Mutating an antibody Fv against a BppU N-terminal domain-containing protein

Our target sequence comes from a BppU N-terminal domain-containing protein: MDEVQLTKGDSLNFIFEIEETKQDLESCFFTCVKNKGDTNYAFIKSLNNGIKKVKTTGNSVIYSVRVAPEDTKNLDGTEYFAELKIKIDNDVFTPFQIILKFIDSIYKGVV

Our starting binder is this antibody Fv: VH: QVQLVESGAEVKKPGSSVKVSCKASGGDFKDYLFSWVRQAPGRGLEWMGRFIVYSGIANYAQNFPGRVTITADKSTSTVYMELRSLTSDDTAVYYCARVLANNRFDVWGQGTMVTVSS VL: AIRMTQSPSTLSASVGDRVTITCRASQTIEDKLAWYQQKPGKAPKLLIYDADTLKSGVPSRFSGSGSGTEFTLTISSLQPDDFATYYCQQGYDEDEVTFGQGTRLEIK

Modelled complex:
């Protein structure tokens, strides 16, 4: 499982591409939990709430995901699990799962 | 195919509240995002808010400060909109709609007429 | 909130005419604009999204264009079934969706 290191309160922005289709996603969730199996999310992003369609290009569709400072600044742990889950044409996929490793900010006056 | 069926028309007194339901069929209800949009007679469309079934997160239009609550019941595949402190200006047809990327509304309920009169 | 202004408010045209309806946003919304058709007593129907993408099942005589702050809906050859009110809608602002005031299309 890939790892991404972040400072609590920083922004994270990334894109993903759904290839070989011009159809939009039916649903999309980027979910972060402290422990696998948790029903209480540390944060969750969805279409129109941190996940945006950017454009259709050629035979694919590009989306962006924004994790905002507010999503991470008050987390009490250092290692979290996140995944992107999508639904298109009634099919469900998990394109990636990652470990988010959070470190505390040295500058304590930001937020 | 997703279909949305709303509850029947309502007549309400000023100062009361109304709760409109929207039953979804076709597909997996927890995957849906919903908005409520209203239309006063002879007027345009007004967005009221958005609800994300999977997370329970809602966002509300600034024109309804503290007056709108959107909820869902996953066991009945039904989303609800409650509007409180009604006035005659709230007389309108209330639509539920499924929300896709960039806040487009691809499927709409048939609308619920709410009449507020003394 | 992003204001959406449509013009004209009412448009009269004949069957076969090319009709254009304009929508202007108070700030850039990129291509995040949708067009809806609404007939009396019916719910709105999505025609076009992302400024220029035709929803499946919508007749090809409908088209959309524009980006930034200026957008148009065009009907290339007006049909009797096209009598309706048309609304534009921005989806750029996740927190505050807004619609244009509407354009009522009357067929002579």
């Amino acid at each position: 499982m890939d790892e991404v290191q972040l400072t609590k309160g920083d922004s994270l922005n990334f894109i993903f591409e759904i290839e070989e289709t011009k159809q939009d996603l039916e649903s999309c969730f980027f979910t972060c939990v402290k422990n696998k199996g948790d029903t209480n999310y540390a944060f969750i992003k969805s279409l129109n709430n941190g996940i945006k369609k950017v454009k259709t290009t050629g035979n694919s569709v590009i989306y962006s995901v924004r994790v905002a400072p507010e999503d991470t600044k008050n987390l009490d742990g250092t290692e979290y699990f996140a995944e992107l889950k999508i639904k298109i044409d009634n099919d469900v996929f998990t394109p990636f799962q990652i470990i988010l490793k959070f470190i505390d900010s040295i500058y304590k006056g930001v937020v | 195919q997703v279909q949305l069926v709303e509850s029947g028309a309502e007549v309400k007194k000023p100062g009361s509240s109304v709760k409109v339901s929207c039953k979804a069929s076709g597909g997996d209800f927890k995957d849906y995002l919903f908005s409520w949009v209203r239309q006063a007679p002879g007027r345009g469309l007004e967005w009221m808010g958005r609800f994300i079934v999977y997370s329970g997160i809602a966002n509300y239009a600034q024109n309804f400060p503290g007056r709108v609550t959107i909820t869902a019941d996953k066991s009945t595949s039904t989303v609800y909109m409650e509007l409180r402190s009604l006035t005659s200006d709230d007389t309108a047809v209330y639509y539920c709609a499924r929300v896709l990327a960039n806040n487009r509304f691809d499927v709409w309920g048939q609308g619920t007429m709410v009449t507020v009169s003394s | 909130a992003i204001r959406m202004t449509q013009s004209p408010s009412t448009l009269s045209a004949s069957v076969g005419d090319r009709v254009t309806i304009t929508c202007r946003a108070s700030q850039t919304i990129e291509d995040k604009l949708a067009w809806y058709q609404q007939k009396p007593g019916k719910a709105p129907k999505l025609l076009i999204y992302d400024a220029d993408t035709l929803k499946s099942g919508v007749p090809s005589r409908f088209s959309g264009s524009g980006s930034g702050t200026e957008f148009t809906l065009t009907i290339s050859s007006l049909q009797p079934d096209d009598f309706a009110t048309y609304y534009c809608q921005q989806g750029y602002d996740e927190d505050e969706v807004t619609f244009g005031q509407g354009t009522r299309l009357e067929i002579k």

The site spans several strands and loops. Phe29 and Ile44 offer nonpolar surface, the Asn48 loop offers hydrogen bonds, and Asp24, Glu26, Lys53 and Lys87 supply charge. Numbering is sequential along each chain; binder residues are marked VH or VL, and unmarked residues are the target's. Every structure and binding effect here is computed, not measured.

Round one puts glutamate in place of VL Asp50 and tyrosine in place of VL Glu94. According to the prediction, the binder becomes worse at holding the target. The longer acid in CDR-L2 keeps the salt bridge to Lys53, but the tyrosine in CDR-L3 loses hydrogen bonds to the backbone of Asn49 and Gly50. The start remains our working design.

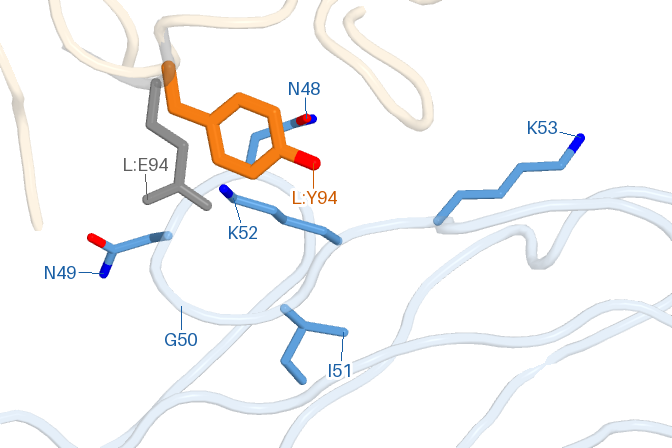
Tyrosine (orange) in place of VL Glu94 (gray), with target residues Asn48 through Lys53 (blue). Each close-up shows one of several predicted models, with close polar atoms joined by dashes; the discussion ignores those that don't recur across predictions.

Round two tries proline in place of VH Ala101 and serine in place of VH Asn102, in CDR-H3. Predicted affinity goes down. Serine preserves the backbone hydrogen bond to Asn48, and proline adds Asp24, Leu47 and Tyr63 to alanine's contact with Lys53. However, other loops lose contacts with Ser46 and Leu47, perhaps because the rigid proline shifts the fit.

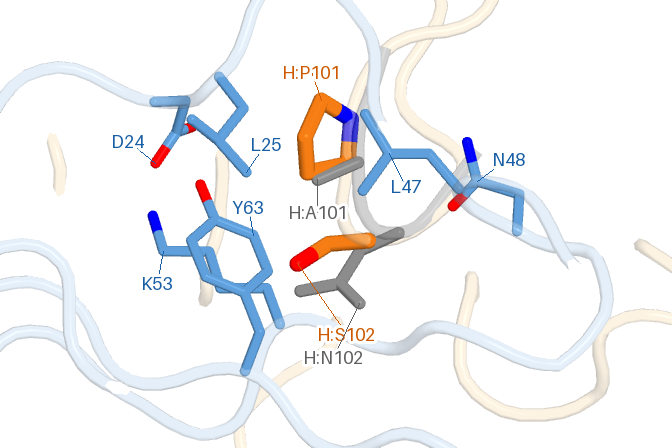
VH Pro101 and VH Ser102, with target Asp24, Leu47, Asn48, Lys53 and Tyr63.

Round three brings tyrosine in place of VH Asp31 and glutamine in place of VH Asn103. These would seem to leave modelled affinity higher. In CDR-H1, a salt bridge to Lys87 gives way to a ring lying against Lys87 and Val92, with a backbone hydrogen bond to Ser27. The longer glutamine adds hydrogen bonds to Asn48. Either could explain the gain, and both join the working design.

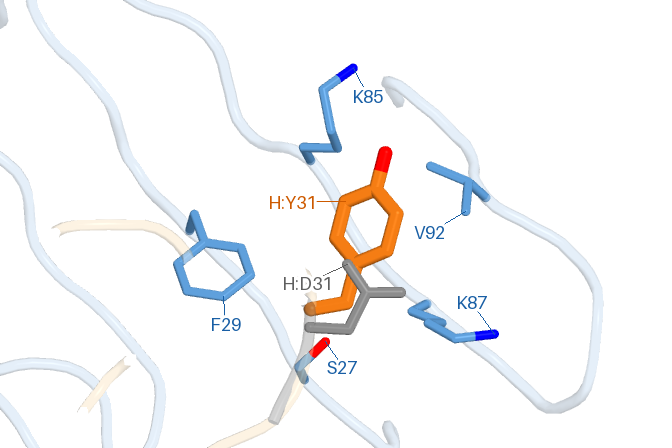
Tyrosine in place of VH Asp31, with target Ser27, Lys87 and Val92.

Round four assesses tyrosine in place of VH Asp28 and leucine in place of VH Tyr54. The variant is predicted to bind far less strongly than the working design. The aspartate rested against Lys87, and the CDR-H2 ring covered Phe29 and Ile44. No reliable bound structure emerges, so we cannot say what their replacements do.

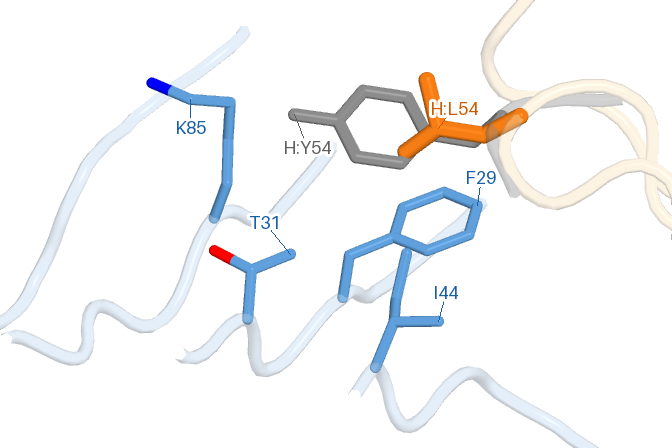
Leucine in place of VH Tyr54, with target Phe29 and Ile44.

Round five has glutamate in place of VH Leu33 and lysine in place of VH Arg50. Affinity is estimated to be higher than the working design's. Where leucine simply touched Asn48, glutamate hydrogen-bonds to it, plausibly a better match for an amide. Lysine keeps arginine's bond to the Asn48 backbone, although VH Gln103 loses its added bonds. We carry both mutations forward.

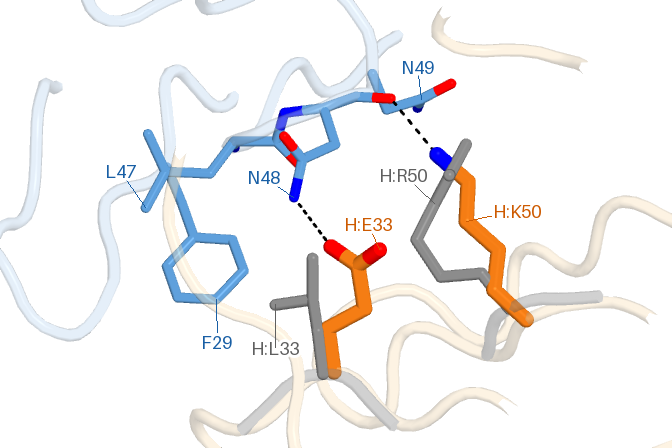
VH Glu33 and VH Lys50, with target Leu47, Asn48 and Asn49.

Round six puts phenylalanine in place of VH Tyr32 and aspartate in place of VH Ser55. The prediction is a weaker hold on the target. Either ring only grazes Glu26. Aspartate gains hydrogen bonds to Ser46 and Asn49 but gives up serine's close fit against Tyr41, and VH Tyr31 loses its bond to Ser27.

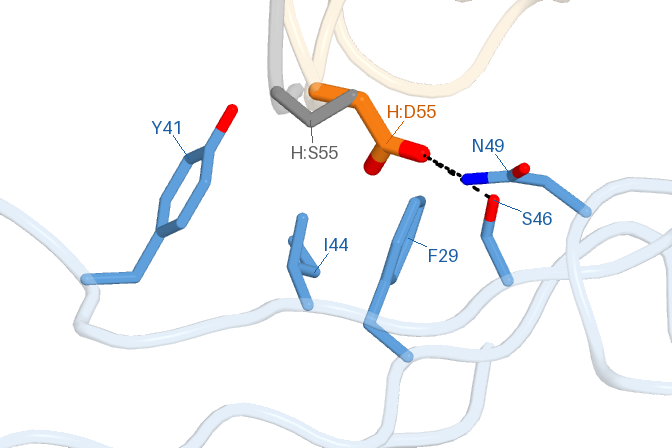
Aspartate in place of VH Ser55, with target Tyr41, Ser46 and Asn49.

In round seven, under valine in place of VH Tyr31 and histidine in place of VL Tyr49, computed affinity falls. The VL framework position stays peripheral. Valine still meets Ser27 and Phe29 but misses Lys87 and Val92, suggesting that it is too short for this patch.

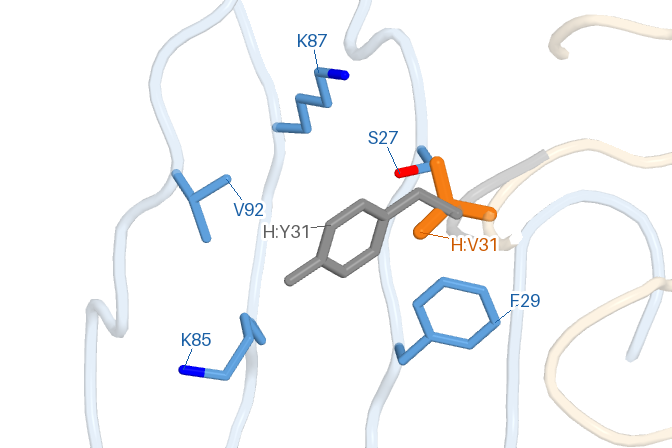
Valine in place of VH Tyr31, with target Phe29, Lys87 and Val92.

Round eight tries phenylalanine in place of VH Tyr31 and lysine in place of VH Arg98. Predicted affinity seems to stay about where it was. The Ser27 bond goes, but the ring still covers Phe29, Lys87 and Val92, so the hydroxyl looks dispensable. Lysine preserves the CDR-H3 salt bridge to Glu26. Neither mutation is kept.

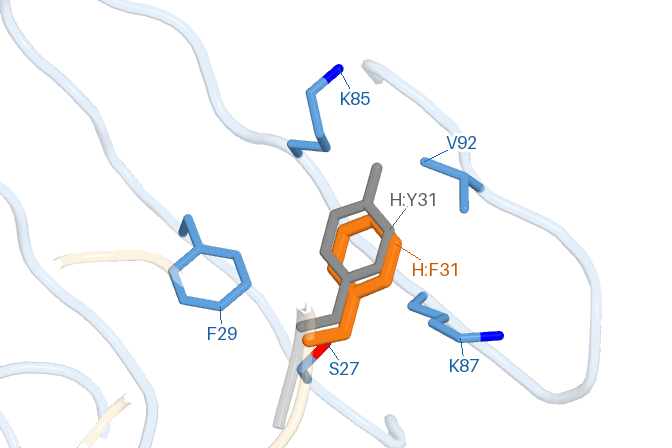
Phenylalanine in place of VH Tyr31, with target Phe29, Lys87 and Val92.

Round nine assesses lysine in place of VH Arg98 with leucine in place of VH Gln103. The variant is expected to bind about as strongly as the working design, which stands. The Glu26 salt bridge survives, and leucine retains both the contact and the backbone hydrogen bond with Asn48, so glutamine's amide appears unnecessary here.

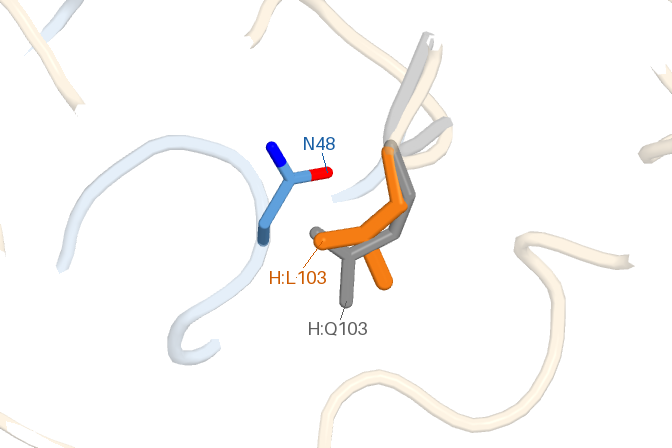
Leucine in place of VH Gln103, with target Asn48.

Round ten has isoleucine in place of VH Tyr54 and tryptophan in place of VH Ser55. Estimated affinity is below the working design's. Isoleucine keeps Phe29 but loses Ile44. Tryptophan spreads across Phe29, Tyr41 and Ile44 through Ser46, yet forfeits the backbone hydrogen bond to Tyr41. The extra surface apparently fails to repay these losses.

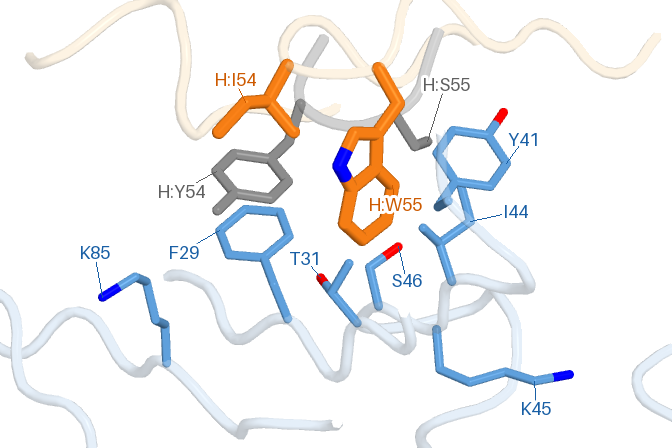
VH Ile54 and VH Trp55, with target Phe29, Tyr41 and Ile44.

Round eleven puts tyrosine in place of VH Asp28 and glutamine in place of VL Glu94. According to the prediction, the binder holds the target far worse. The original acids met Lys87 and the Asn48 loop respectively, but the variant cannot be placed with confidence. Round four shares VH Tyr28, which casts suspicion on it without isolating it.

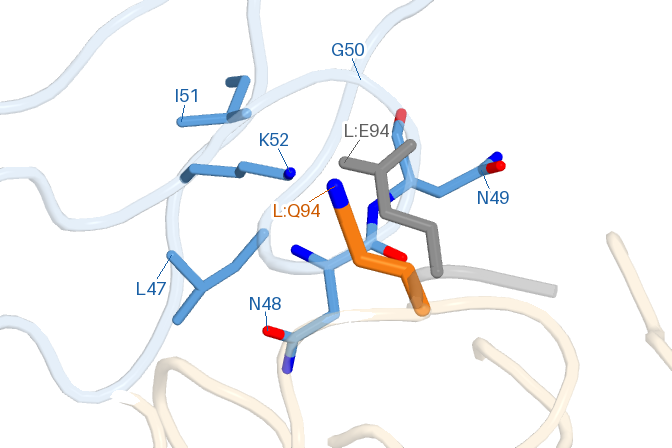
Glutamine in place of VL Glu94, with target Leu47 through Lys52.

In round twelve, under glutamine in place of VH Ser55 and tyrosine in place of VL Glu94, modelled affinity drops. Glutamine trades serine's hold on Tyr41 for hydrogen bonds to Ser46 and Asn49, seemingly a poor exchange. Tyrosine keeps the Gly50 bond but loses touch with Lys52.

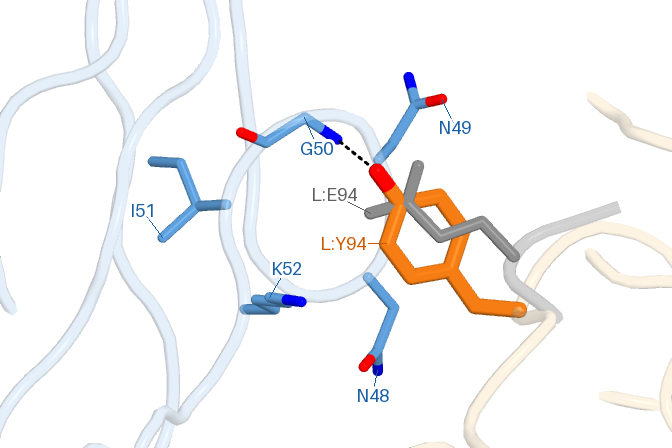
Tyrosine in place of VL Glu94, with target Asn48 through Lys52.

Round thirteen brings aspartate in place of VH Ser55 and isoleucine in place of VH Leu100. These appear to leave predicted affinity lower. Aspartate bonds to Ser46 and keeps the backbone bond to Tyr41, but again stops nestling against that residue. In CDR-H3, isoleucine keeps the backbone bond to Asn48 while losing leucine's contact with Glu26.

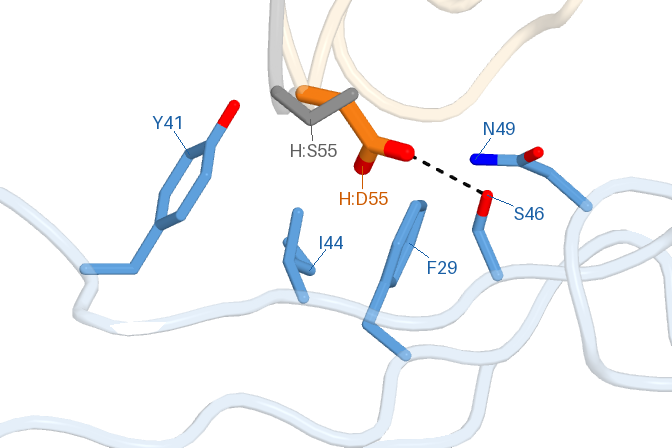
Aspartate in place of VH Ser55, with target Phe29, Tyr41 and Ser46.

Round fourteen assesses phenylalanine in place of VH Tyr31 and proline in place of VH Ala101. Computed binding is far weaker than the working design's, with no trustworthy structure to explain it. Phenylalanine was tolerated in round eight, whereas proline also featured in round two's loss, so stiffening the loop beside Lys53 is the likelier cause.

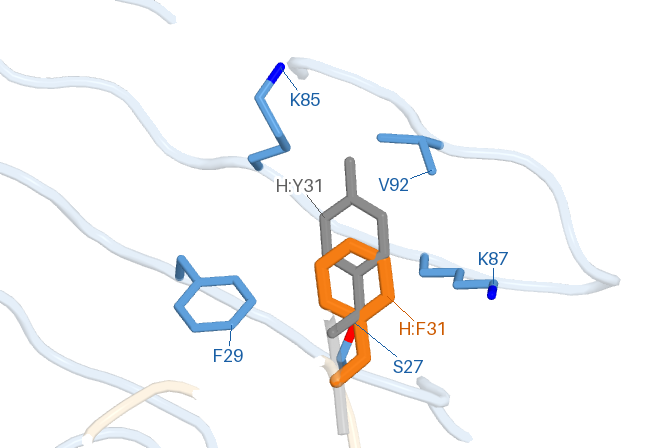
Phenylalanine in place of VH Tyr31, with target Ser27, Phe29 and Lys87.

Round fifteen has asparagine in place of VH Tyr32 and valine in place of VH Ile52. Affinity is estimated to be close to the working design's. Asparagine turns a glancing contact with Glu26 into a hydrogen bond, while the shorter valine draws back from Asn49. The effects may cancel, and we keep neither.

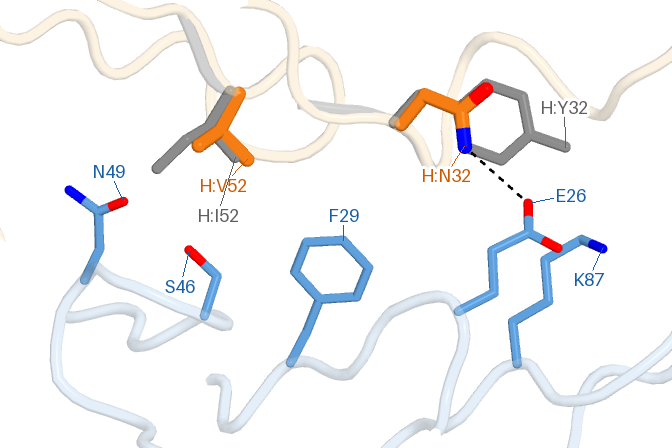
VH Asn32 and VH Val52, with target Glu26, Ser46 and Asn49.

Round sixteen puts aspartate in place of VH Tyr32 and tyrosine in place of VL Glu94. The predicted hold is neither appreciably better nor worse, and the working design stands. Tyrosine this time reproduces glutamate's contacts. Aspartate finds no lasting partner, VH Asp28 leaves Lys87, and VH Arg98 loses its salt bridge. The contacts do not explain why this costs so little.

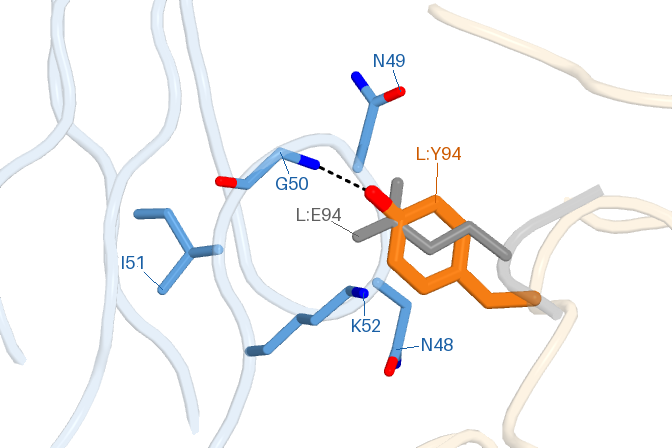
Tyrosine in place of VL Glu94, with target Asn48, Gly50 and Lys52.

The best design is therefore round five's, predicted to bind far better than the start. It carries VH Tyr31, VH Glu33, VH Lys50 and VH Gln103: VH: QVQLVESGAEVKKPGSSVKVSCKASGGDFKYYEFSWVRQAPGRGLEWMGKFIVYSGIANYAQNFPGRVTITADKSTSTVYMELRSLTSDDTAVYYCARVLANQRFDVWGQGTMVTVSS VL: AIRMTQSPSTLSASVGDRVTITCRASQTIEDKLAWYQQKPGKAPKLLIYDADTLKSGVPSRFSGSGSGTEFTLTISSLQPDDFATYYCQQGYDEDEVTFGQGTRLEIK

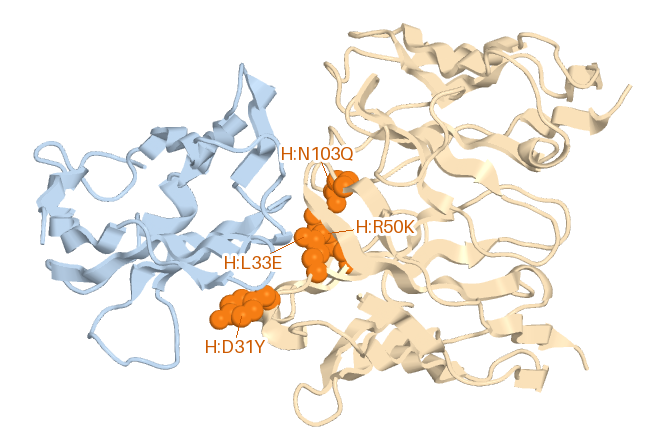
The final complex, target pale blue and binder pale orange, with mutated side chains as orange spheres.

So what does this target want? The predictions favor surrounding Asn48 with hydrogen-bond partners: glutamate at VH 33, lysine at VH 50 and the CDR-H3 backbone, where VH 103 can be glutamine or leucine. They favor aromatic rings at VH 31, against Phe29, Lys87 and Val92, and at VH 54, against Phe29 and Ile44, with a small serine at VH 55 beside Tyr41. The best model also pairs VH Arg98 with Glu26, VH Arg104 with Asp24, and VL Asp50 with Lys53, while VL Glu94 bonds to the Gly50 backbone.

Because the mutations came in pairs, individual preferences remain inferences. With that caution, the predictions argue against tyrosine at VH 28, proline at VH 101, aliphatic replacements for either ring, and larger side chains at VH 55, even when they add contacts.